# Designing a minibinder against a YceI-like protein

The target is a lipid/polyisoprenoid-binding YceI-like domain-containing protein from Bacteroidota.

Target sequence: MKKLLFSLLALAPISLFAQSNNWKLDNSHASVKFTVSHLAISEVEGKFKTFEGDFVATKPDFTDAQINFSVDVNSVDTDSEGRDKHLKGDDFFATDKYPKMTFKSTSFKKVNGKEYALEGNLTIRDVTKKVKFKVTGGSSIKDPWGNNRAGFKATTTIDRTQFNVSGGRPAVGADVEIVLNLEFVQAKA

Starting binder sequence: GMVERVSRKLSLLDEIGEVAREIGDEDILELVKNAKWYYKAYRDSGAKESKPEAETFLVALESFLEKGRKKNPQHAEHYEEMQRILAEVQQ

All structures and binding effects described here are predicted by computation, and none has been measured.

## Target His38 and Leu39, and the binder's periphery

Is predicted binding better after the binder mutation T56F? No, it is about the same, so the starting design stays. Thr56, in binder helix 3, rests against target His38 and Leu39. The larger phenylalanine also reaches target Ala171, but the added contact brings no clear benefit here.

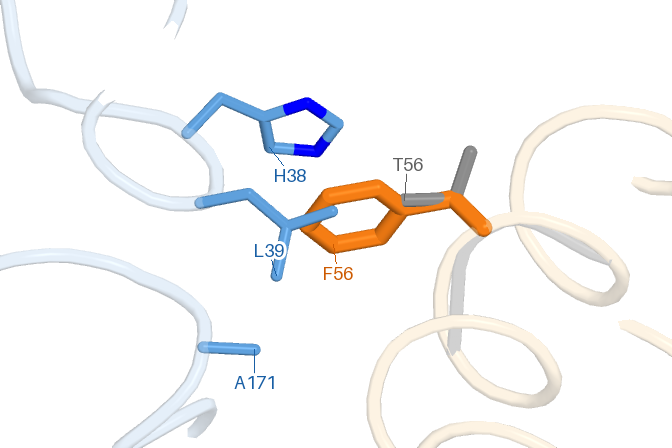
T56F beside target His38, Leu39 and Ala171, with the old side chain gray, the new one orange and target residues blue. Here and below, any dashes link polar atoms that lie close in one sampled model; the text follows the consensus of the predictions, so the two can differ.

Does Q74E make a stronger binder, a weaker binder, or no difference? No real difference is predicted, and the mutation is left out. Neither glutamine nor glutamate keeps in contact with the target from this binder loop position.

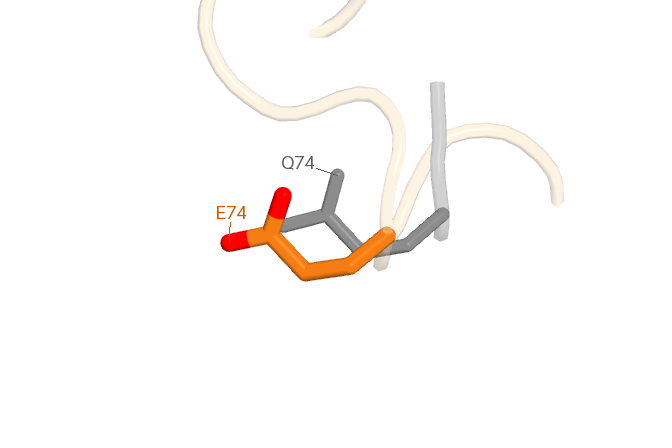
Q74E, with no target residue near enough to draw.

## The target surface from Ser80 to Lys85

Could A41D give the binder a tighter hold? Yes, the modelled hold is tighter, and this becomes the best design so far. Ala41, in binder helix 2, has no lasting target contact, whereas aspartate forms a salt bridge with target Lys85. Pairing these opposite charges probably explains the gain.

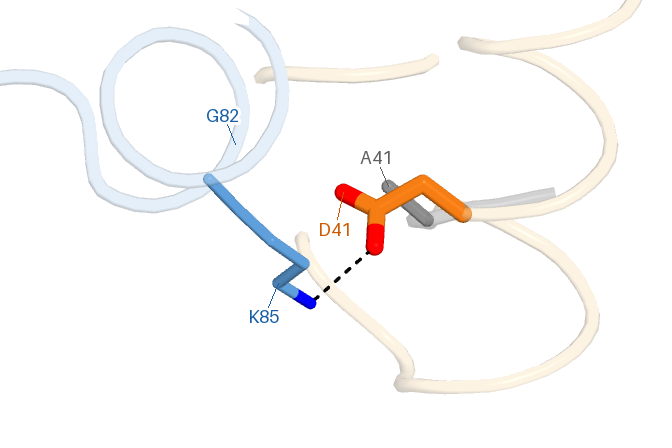
A41D near target Gly82 and Lys85.

What do E49S and T56F together do to the interaction? They are predicted to tighten it, and both are carried forward. In binder helix 3, Glu49 hydrogen-bonds to the backbone of target Gly82 but puts a negative charge near target Glu81. Neutral Ser49 hydrogen-bonds to target Ser80 and the backbone of Glu81 and Gly82. Binder Phe56 again reaches target Ala171, and binder Ser45 gains a hydrogen bond to target Lys85. Since T56F alone changes little, relief of charge repulsion is a plausible cause, though E49S is not tested separately.

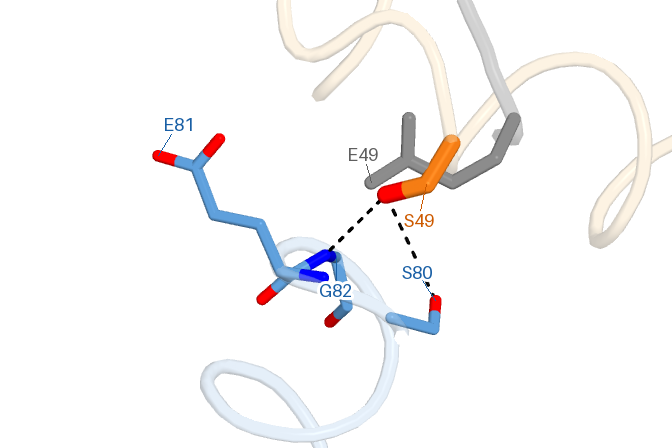
E49S beside target Ser80, Glu81 and Gly82.

## Around target Ala171 and Glu81

Does A60I damage binding? It does: computed binding suffers badly, and alanine stays. Ala60, in binder helix 3, only grazes target Leu39 and Ala171, while isoleucine presses against both. More hydrophobic contact often helps, but this space may be too narrow for a branched side chain.

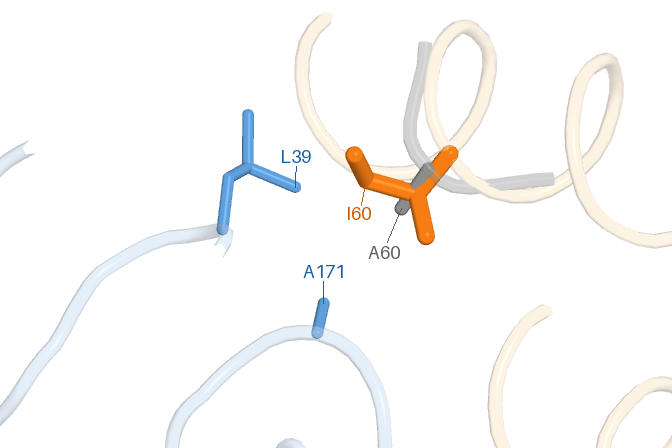
A60I with target Leu39 and Ala171.

Does A47N reduce how well the binder holds on? No, the predicted hold becomes firmer, and Asn47 joins the best design so far. Alanine in this binder loop hardly reaches target Glu81, while asparagine settles against it. A longer, polar but uncharged side chain seems to suit this acidic neighbor.

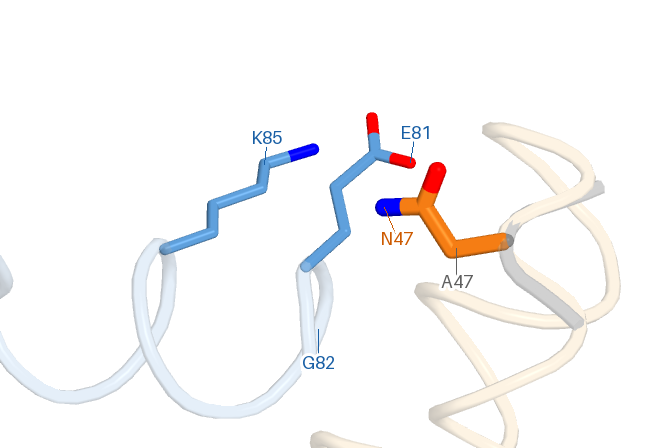
A47N near target Glu81, Gly82 and Lys85.

Is binding better after L31R, or not? It is predicted to be far worse, so leucine is retained. Leu31, in binder helix 2, lies against target Pro170 and Ala171. The arginine design cannot be placed reliably on the target, leaving its contacts unknown. A long, charged side chain is probably a poor match for this nonpolar patch.

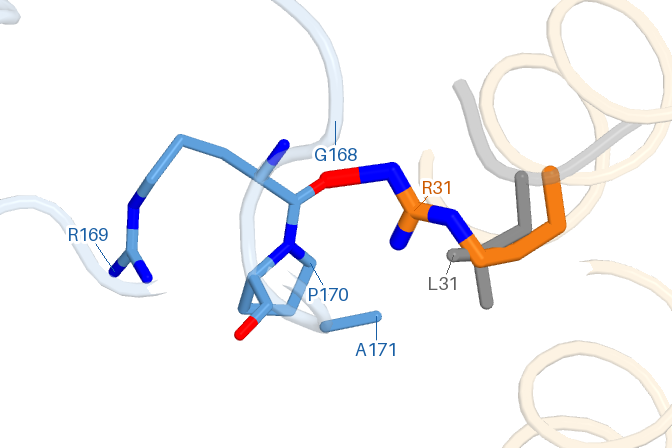
L31R with target Gly168, Arg169, Pro170 and Ala171.

Where does A60W belong: stronger binder, weaker binder, or no change? It is a much weaker binder in the prediction, and is set aside. Tryptophan turns alanine's faint contact with target Leu39 and Ala171 into direct packing. As with isoleucine, the extra bulk may keep the surrounding surfaces from fitting together.

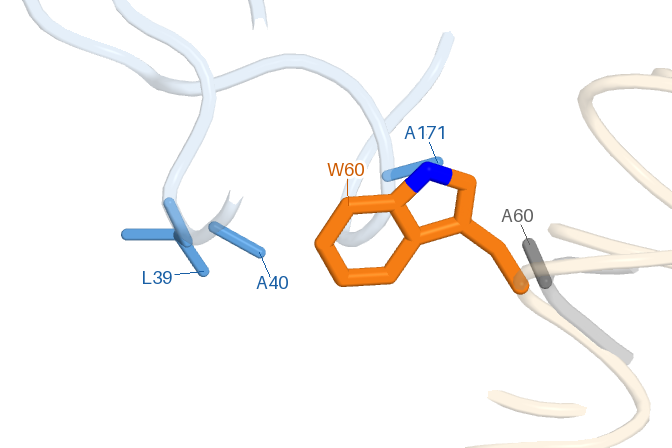
A60W with target Leu39, Ala40 and Ala171.

## The target loop at Gly168 and Pro170

Could N34Q tighten the binder's grip? No, the expected grip stays similar, and asparagine remains. Asn34, in binder helix 2, brushes target His86, Phe92 and Gly168. Glutamine meets Gly168 more fully, but neighboring contacts are both gained and lost, perhaps cancelling out.

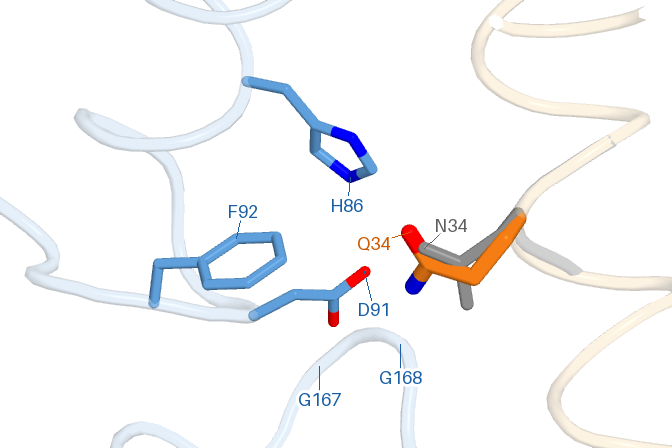
N34Q among target His86, Asp91, Phe92, Gly167 and Gly168.

What does F64I do to the interaction? Nothing notable: the computed interaction holds, and Phe64 is kept. Either side chain rests on target Pro170 from binder helix 3, suggesting that this hydrophobic contact does not require an aromatic ring.

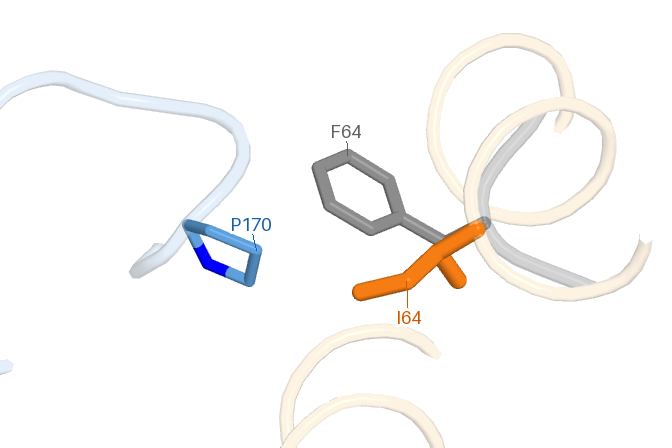
F64I beside target Pro170.

## The target helix at Gly82 and loop at Ala171

Do N47D and F57L together harm binding? They do, with a large predicted loss, and neither is adopted. Like Asn47, binder Asp47 touches target Glu81, but it now brings a like charge close, even as it gains a salt bridge to target Lys85 and a hydrogen bond to the Gly82 backbone. In binder helix 3, Phe57 covers target Gly168 and Ala171, whereas leucine scarcely reaches Ala171. Binder Phe56 loses its Ala171 contact too. Repulsion, lost packing or both could be responsible.

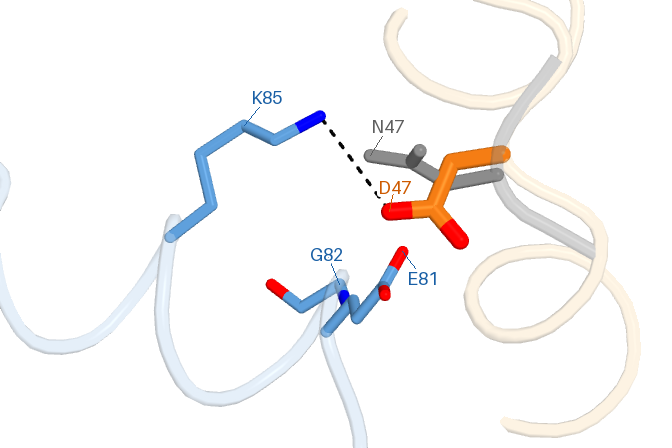
N47D near target Glu81, Gly82 and Lys85.

Does S50Q reduce the binder's hold? Yes, the modelled hold drops sharply, so serine stays. Ser50, in binder helix 3, just skims target Gly82, while glutamine pushes against it. Although hydrogen bonds appear elsewhere, binder Ser45 loses its bond to target Lys85, and binder Asn47 and Ser49 lose their contacts with target Glu81. The longer side chain appears to unsettle this polar network.

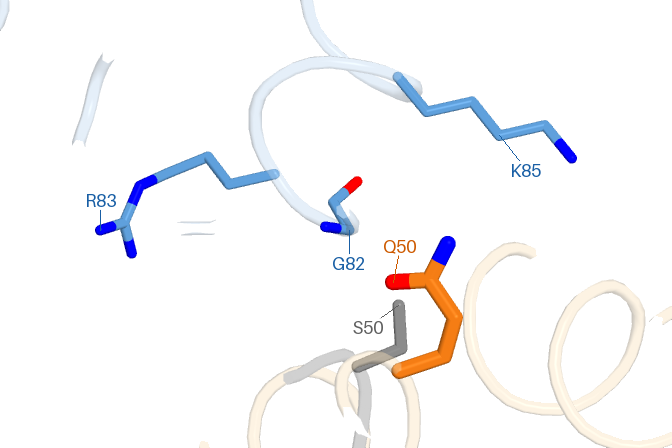
S50Q near target Gly82, Arg83 and Lys85.

## Packing at target Pro170, Ala171 and His86

Is binding any better after D27V? No, predicted binding is essentially unchanged, and aspartate remains. Both residues lean on target Pro170 from binder helix 2. With valine, binder Leu31 loses its packing against target Pro170 and Ala171, so the contacts do not readily explain the even result.

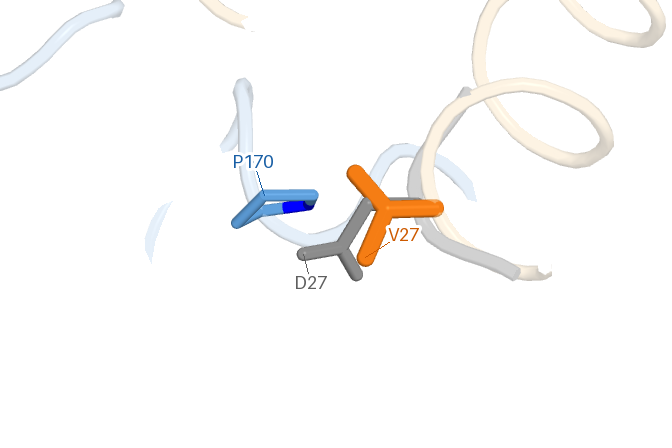
D27V beside target Pro170.

With Asn47 now in the binder, does A60I make it stronger, weaker, or no different? The prediction is again far weaker, and Ala60 stays. Where alanine lightly touches target Leu39 and Ala171, isoleucine bears on Ala171. Binder Leu31 loses that same partner, and binder Glu30 loses its hydrogen bond to the target Gly168 backbone, consistent with crowding.

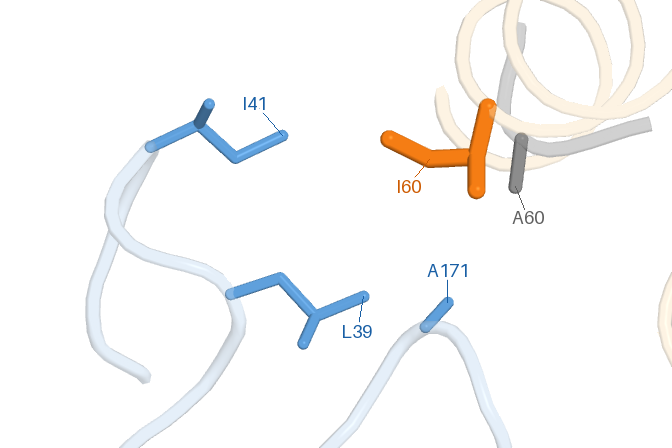
A60I with target Leu39, Ile41 and Ala171.

Could W37T give a tighter hold on the target? No, the computed hold is looser, and tryptophan is kept. Trp37, in binder helix 2, spans target Lys85 and His86, while threonine reaches only His86. The broad ring probably covers this target helix in a way that a small side chain cannot.

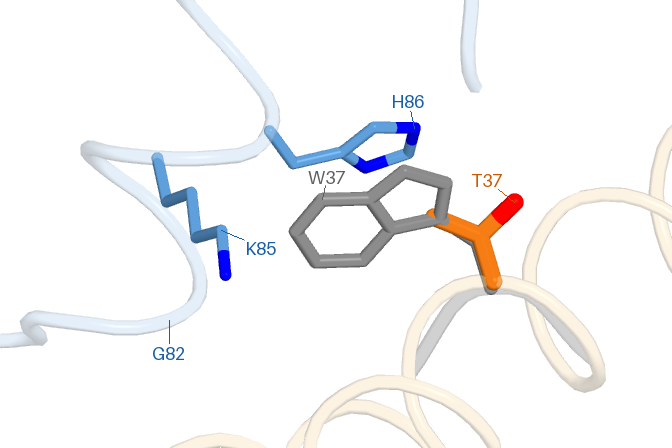
W37T near target Gly82, Lys85 and His86.

## The whole interface

The best design overall carries A41D, A47N, E49S and T56F. It is predicted to bind far better than the starting design, with a confidently modelled interface.

Final binder sequence: GMVERVSRKLSLLDEIGEVAREIGDEDILELVKNAKWYYKDYRDSGNKSSKPEAEFFLVALESFLEKGRKKNPQHAEHYEEMQRILAEVQQ

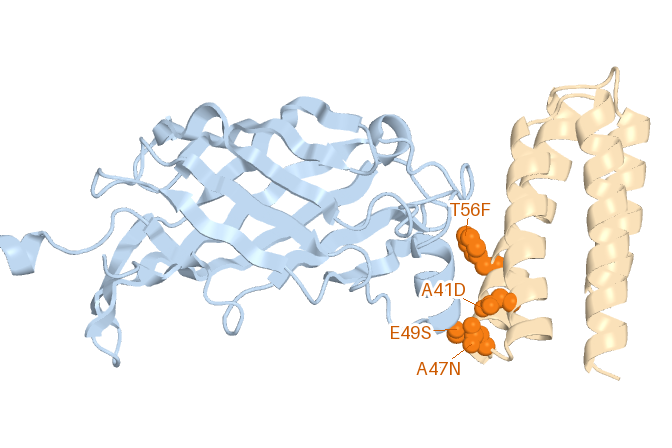
The final complex, with the target pale blue, the binder pale orange and side chains that differ from the start as orange spheres.

Around the target's Glu81 to His86 helix, the predictions favor complementary charges and compact polar groups. Binder Asp41 pairs with target Lys85, binder Glu53 with target Arg83, and nearby binder Lys33 with target Asp91. The binder's uncharged Asn47 and Ser49 suit target Glu81, while its aromatic Trp37 and Tyr38 lie against target His86.

At the target's Pro170 and Ala171 loop, the predictions favor hydrophobic side chains, supplied by binder Leu31, Phe56, Phe57 and Phe64, with Phe56 also meeting target His38 and Leu39. Isoleucine serves about as well at binder position 64.

On the binder, the predictions argue against added bulk at Ala60 or Ser50, arginine at position 31, threonine in place of Trp37, and the combination of Asp47 with Leu57. An added contact seems most useful when it suits the local charge and leaves neighboring contacts intact.